# Shaping a minibinder against a phosphohistidine phosphatase

A tryptophan on a loop, near a cluster of charged side chains, was the landmark of this site. The target was a phosphohistidine phosphatase from Actinomycetes, and the binder had 70 residues. All structures and binding changes here were a model's predictions, not observations.

Target sequence: MTSPNDPPRRTLLLARHAKSKWGLDVDDHDRPLSGRGRRDGVAIGEFLTGNGYKPDVVISSTATRARQTWERAVAGGAVARDVRYDDRIYEAWSGALVKLVRRLPEDAETVLLIGHSPGIPDLVRLLAGRRGKKKAWTRLEAKFPTSGLAILHSDHDWADVDPGTAELSDFVVPRGSD

Starting binder: QPTFEEALKHFRKYVESDYDEDEPKDEKAVNHFFDQMYKVFLRFAKKNGIDITPEQLKELKEVLKEIRRQ

Modelled complex:
């Protein structure tokens, strides 16, 4: 429990986009979600709403599969104050992603970042080290699949986020029903 | 800035992660996927200031062939 004089506790939700579809004559950037991916995107929204996560900021890769993941999450009930699309997230290294995190608005307490493998899983490892819940780490290290969602917490301002300043609180893989 | 080898290692993980997805795969879709991955790497290398030699280009193509055979 933080005191009134401490920085607010930050929640960083790190998502890998939902399952995409292999198609003919479509550039990789523009590959859309599969049918399963669309259902899983809805499940992400249901998870966020059902657990009270209302991101102040969503930052998503510009890749179609990432945009559609957020769109489907909205269909599942997700709400956010501000949604941004950033082409620097497409195929990004974890180091580039850390720089984006450091530039988040300080009035944002809950942020969702939607990106790609391996950047997103690597970012979790970079920011949290091995801190956090053992069960979450076990699941994450077994597999970080599409629609995987890591939930990190930090007591640092966004600008002060460094390797090891966060902890992994949960790892979930929302899946849609048929 | 990443070296070519670091970029190729990162990219291999990217390609493997997407190729192993549970979707039907016909030969035309597979050919298209690997054509796209080749283009994606070239864009990634340019974005990160990596000049690719002919020998490195050959190495990229071999990595993609290895992933395809899996």
């Amino acid at each position: 429990m933080t005191s009134p004089n401490d920085p607010p506790r930050r929640t960083l939700l790190l998502a890998r986009h939902a399952k995409s579809k292999w198609g003919l004559d479509v550039d990789d950037h523009d590959r859309p979600l599969s049918g399963r991916g669309r259902r899983d995107g809805v499940a992400i929204g249901e998870f966020l709403t059902g657990n009270g996560y209302k991101p102040d900021v969503v930052i998503s890769s510009t890749a179609t599969r990432a945009r559609q993941t957020w769109e489907r999450a909205v269909a599942g009930g997700a709400v956010a104050r501000d949604v941004r699309y950033d082409d620097r997230i497409y195929e990004a290294w974890s180091g580039a992603l850390v720089k984006l995190v450091r530039r988040l608005p300080e009035d944002a307490e809950t942020v969702l970042l939607i990106g790609h493998s391996p950047g997103i899983p690597d970012l979790v490892r970079l920011l949290a080290g091995r801190r956090g819940k053992k069960k979450a780490w076990t699941r994450l290290e077994a597999k970080f699949p599409t629609s995987g969602l890591a939930i990190l917490h930090s007591d640092h301002d966004w600008a002060d986020v460094d390797p090891g300043t966060a902890e992994l609180s949960d790892f979930v893989v929302p899946r849609g029903s048929d | 800035q990443p070296t070519f080898e670091e970029a190729l290692k990162h990219f291999r993980k990217y390609v493997e992660s997407d190729y192993d997805e549970d979707e039907p795969k016909d030969e035309k879709a597979v050919n298209h996927f690997f054509d796209q991955m080749y283009k994606v790497f070239l864009r990634f290398a340019k974005k990160n200031g990596i000049d690719i030699t002919p020998e490195q280009l050959k190495e990229l193509k071999e990595v993609l062939k290895e992933i395809r055979r899996q």

That tryptophan, the target's W22, initially met binder F33 on helix 2. Binder helix 1 approached the target's R16 and P118. Each mutant was built from and compared with the reference, the best design so far.

## 1. F33Y and M37G

This pair was expected to hurt. Binder F33 had rested against target W22, and binder M37 against target D28, but the mutant could not be placed reliably. Either the added hydroxyl or the helix-weakening glycine could have been responsible.

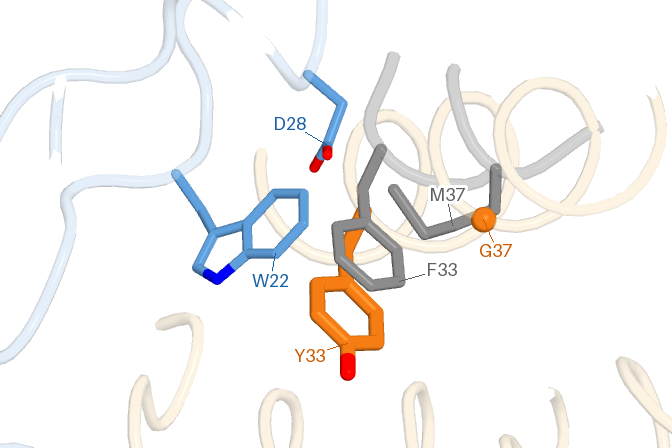
F33Y and M37G near target W22 and D28, with old side chains gray, new ones orange and target residues blue. Throughout, dashed lines are the polar contacts of just the one model drawn; the text counts only contacts that most of the models share.

## 2. H10A, P24F, V40I and N48W

These mutations ranked higher and became the reference. Binder N48 had only grazed target W93, whereas tryptophan lay against target A92, W93 and A96 and hydrogen-bonded to the E91 backbone. In the binder's loop, F24 gained contact with target W22. Binder A10 kept only the histidine's contact with target P118, and binder I40 retained target D28 but left E91. Extra aromatic packing plausibly helped, though no mutation was isolated.

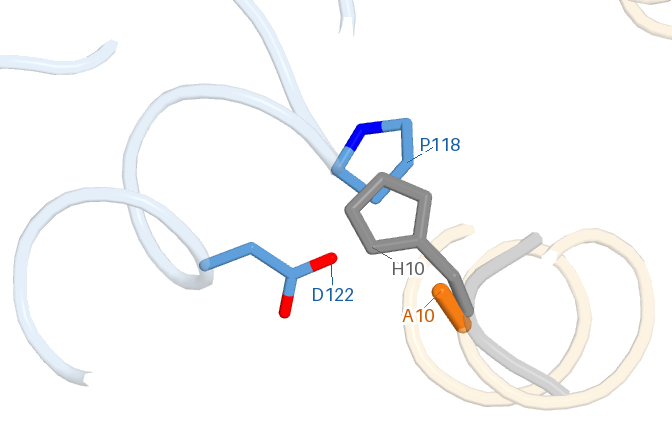
H10A near target P118 and D122, with the old binder laid onto the new pose.

## 3. F33L

F33L was strongly disfavored by the calculation. No dependable pose remained once the ring against target W22 was gone. Leucine is hydrophobic too, so the flat aromatic shape probably mattered.

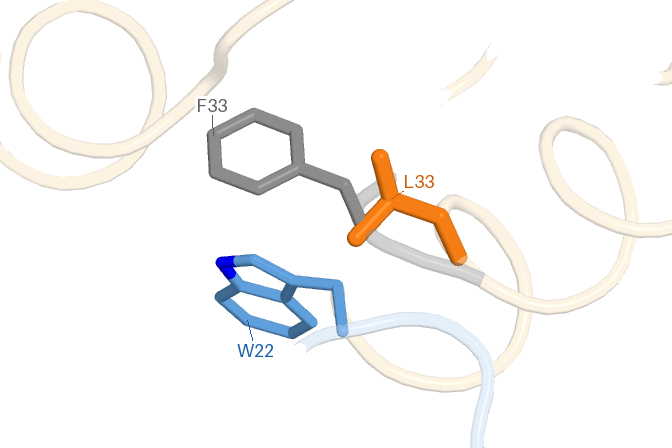
F33L beside target W22.

## 4. E23A, F24Y, F33E and F44Q

This mutant ranked far lower. Binder E23 had touched target K19, binder F24 and F33 had met target W22, and binder F44 had met target W93. With no reliable pose, the damage could not be apportioned, although replacing two phenylalanines with polar chains was a likely cause.

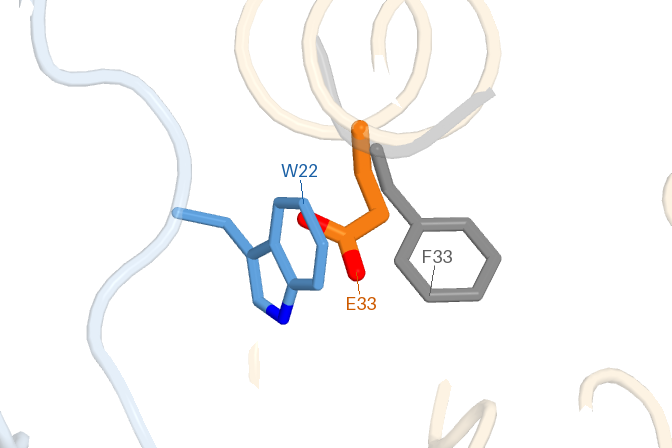
F33E near target W22, with the mutant laid onto the earlier pose.

## 5. A10W and Y14D

Together, these helix 1 mutations underperformed in silico. Binder W10 extended beyond target P118 to P121, R125 and F144. Binder D14 traded tyrosine's packing on target R16 and S117 for a salt bridge and a hydrogen bond. However, the pose shifted and binder D18 lost its own bridge to target R16, so the new contacts may have displaced useful ones.

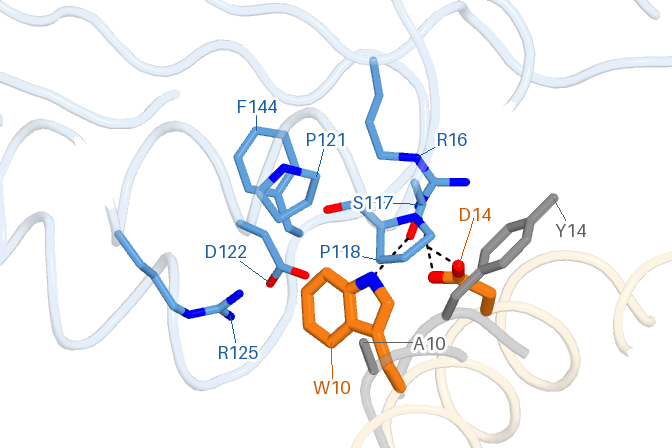
A10W and Y14D with target residues including R16, S117, P118, R125 and F144.

## 6. E21W, E23F, F24I and K47R

The result was a much poorer predicted binder. Binder position 21 lost salt bridges to target R36 and R175, while F23 replaced position 24 against target W22. Binder R47 moved its hydrogen bond from the target's Y90 backbone to that of E91. Binder R43 also lost its bridge to target D28, suggesting widespread disruption.

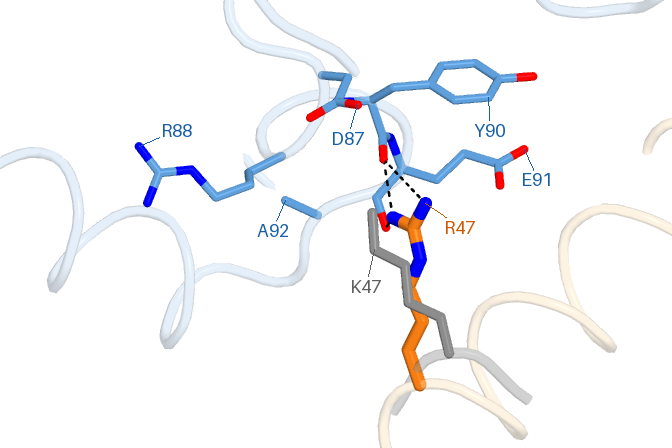
K47R near target Y90, E91 and A92.

## 7. Q1V, A29L, F33R and K47M

The calculation heavily disfavored this set and found no trustworthy pose. Binder Q1 and A29 had made only glancing contacts, but methionine could not reproduce the binder K47 hydrogen bond to the target's Y90 backbone. Losing binder F33 from target W22 might have sufficed, given F33L.

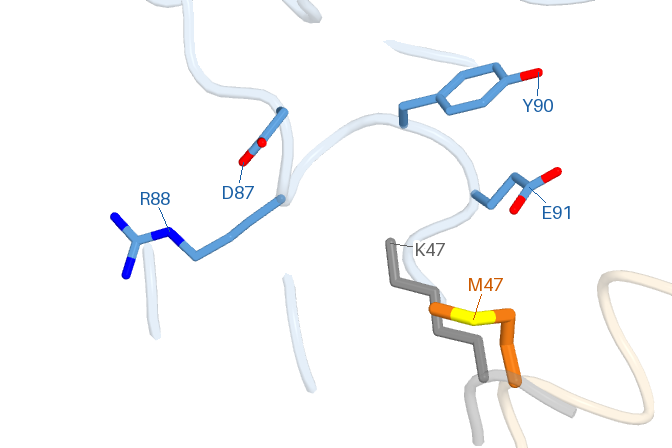
K47M near target Y90 and E91.

## 8. E21Q and K47R

Though conservative, these mutations ranked lower. Neutral binder Q21 lost the salt bridges to target R36 and R175. Binder R47 merely brushed target E91, giving up lysine's bond to the Y90 backbone. Either loss could have mattered.

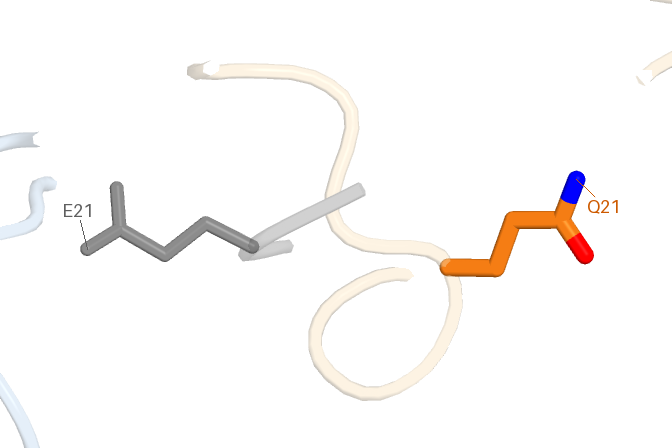
E21Q, with the old binder laid onto the new pose and no target residue close enough to draw.

## 9. S17T

S17T outperformed the reference in silico by a wide margin and replaced it. On binder helix 1, serine had touched target K143, and threonine reached P145 as well. Binder K13 also gained a hydrogen bond to the target's E141 backbone. The extra methyl group probably improved the fit against this target loop.

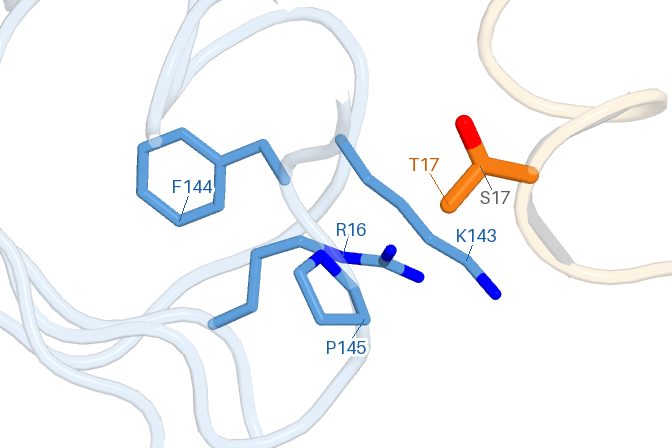
S17T among target R16, K143, F144 and P145.

## 10. Q1G and Q36E

This pair was expected to help, and it became the reference. Binder position 1 still only skimmed target W93. Binder E36 kept contact with target W22 but brought a like charge near target D28, so the local changes did not explain the gain. Elsewhere, binder E21 engaged target T146 and R175, and binder A29 met target W22.

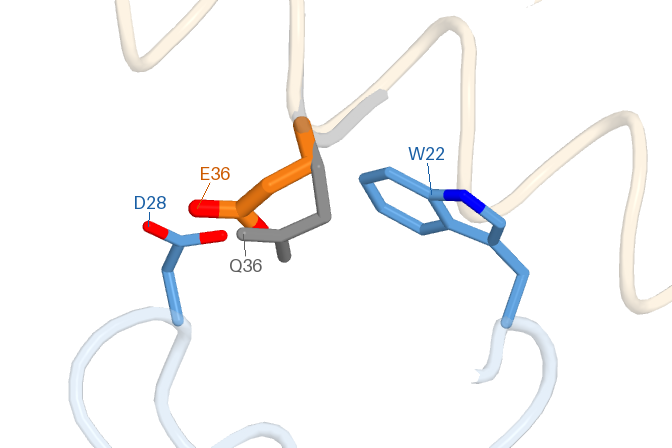
Q36E near target W22 and D28.

## 11. E21I

E21I made a poorer predicted binder. Glutamate, at the end of binder helix 1, had hydrogen-bonded to target T146 and paired with target R175. Isoleucine made no lasting contact, suggesting that this spot suited a carboxylate.

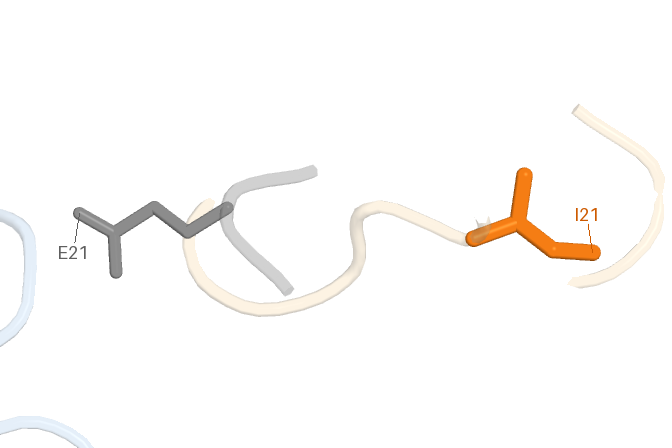
E21I, with the old binder laid onto the new pose and no target residue within drawing range.

## 12. P2E, E21D, D22E and I40V

This combination underperformed badly in silico. Binder position 2 left target W93, position 21 left target T146 and R175, and position 22 lost its salt bridge to target K19. Binder V40 gave up target D28 and hardly reached E91. Both acidic swaps preserved charge, so reach may have mattered, though neither was tested alone.

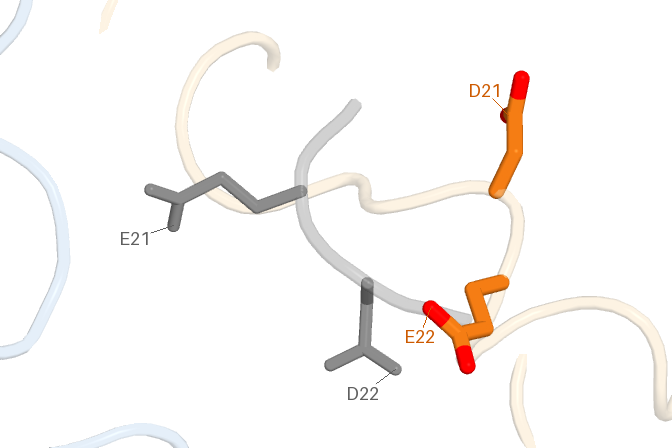
E21D and D22E, with the old binder laid onto the new pose and no target residue near enough to show.

## 13. F33V

F33V ranked far lower. Valine still touched target W22, but the pose shifted, breaking the links from binder K13, T17 and D18 to target E141, P145 and R16, respectively. New hydrogen bonds to target R16 and R31 did not compensate. The phenyl ring apparently helped position the whole binder.

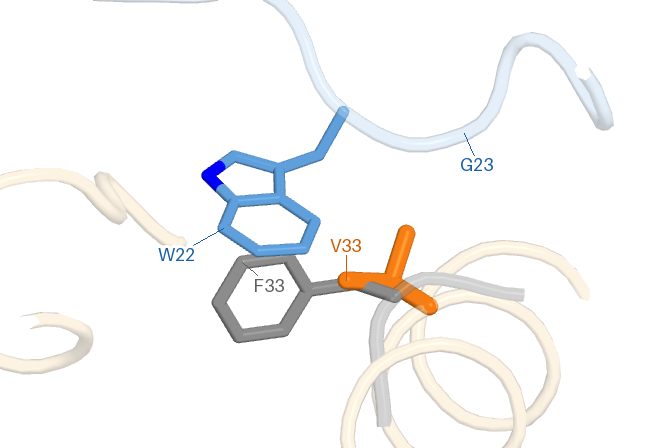
F33V near target W22 and G23, with the old binder laid onto the new pose.

## 14. F24Q and I40F

This mutant ranked about level, and the reference stayed. Binder Q24 lost contact with target W22, while binder F40 exchanged target D28 for E91 and P118. Both positions may have been tolerant, or a gain may have offset a loss.

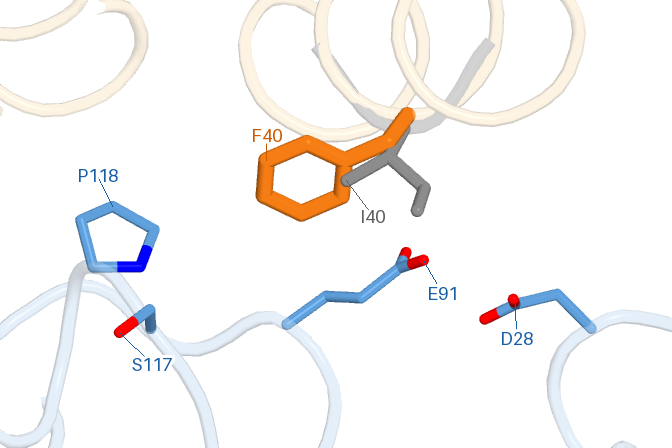
I40F among target D28, E91, S117 and P118.

## 15. F44L

F44L was roughly neutral in the calculation and was not retained. On binder helix 2, leucine kept target E91 but lost W93 and P118. Binder W48 picked up target P118, perhaps compensating. Binder E21 also lost its partners, so those contacts were not always decisive.

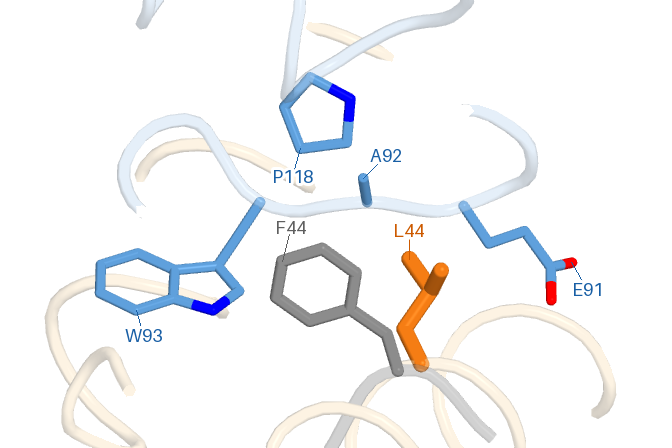
F44L beside target E91, A92, W93 and P118.

## 16. F24L and F44D

These mutations were expected to hurt considerably. Binder L24 still met target W22, but binder D44 replaced packing on target E91, W93 and P118 with a negative charge near E91. Binder W48 also left target A92 and A96. Since position 24 had accepted glutamine in another pairing, aspartate was the likelier culprit.

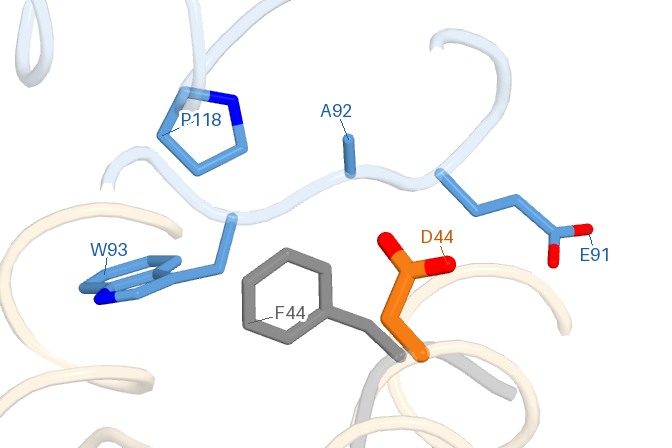
F44D beside target E91, A92, W93 and P118.

## 17. H32K

H32K was disfavored by the calculation. Histidine, on binder helix 2, had nestled against target W22, G23 and L24, hydrogen-bonding to the G23 backbone. Lysine only grazed target G23 and L24. A compact polar ring seemed to fit this loop better than a flexible chain.

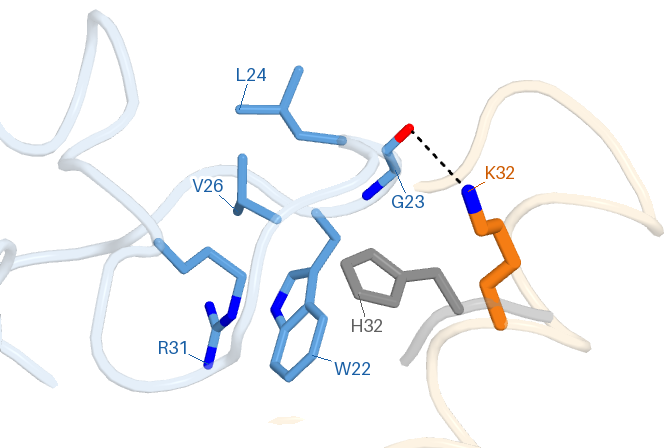
H32K near target W22, G23, L24, V26 and R31.

## What the predictions favored

Mutant 10 was best overall, carrying Q1G, H10A, S17T, P24F, Q36E, V40I and N48W. It ranked far higher than the start, with a confidently predicted interface.

Final binder: GPTFEEALKAFRKYVETDYDEDEFKDEKAVNHFFDEMYKIFLRFAKKWGIDITPEQLKELKEVLKEIRRQ

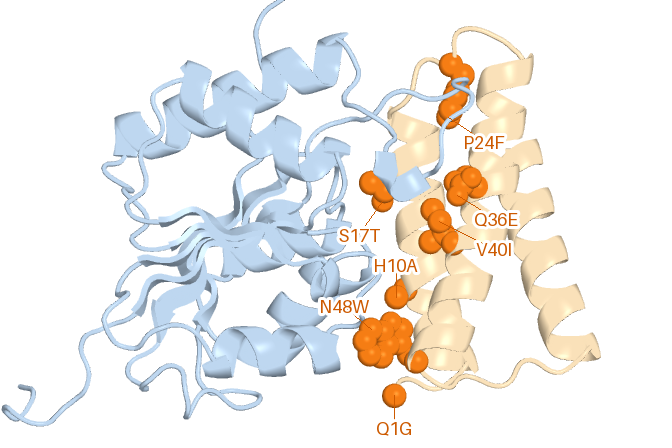
The final complex, with the target pale blue, the binder pale orange and side chains differing from the start as orange spheres.

Around target W22, the predictions favored phenylalanine at binder position 33 and histidine at 32. Near target W93, they favored a hydrophobic side chain at binder position 44, either phenylalanine or leucine. Tryptophan at binder position 48 also covered this patch, although its contribution was never isolated.

On binder helix 1, the calculation preferred threonine at 17, against target K143 and P145, and glutamate at 21, within reach of target T146 and R175. Binder D18, D22 and R43 supplied further salt bridges, while positions 24 and 40 appeared more adaptable.

The predictions argued against replacing binder F33, H32 or E21 with the alternatives tried, and probably against an acid at position 44. They also cautioned against gaining contacts at the cost of the established pose.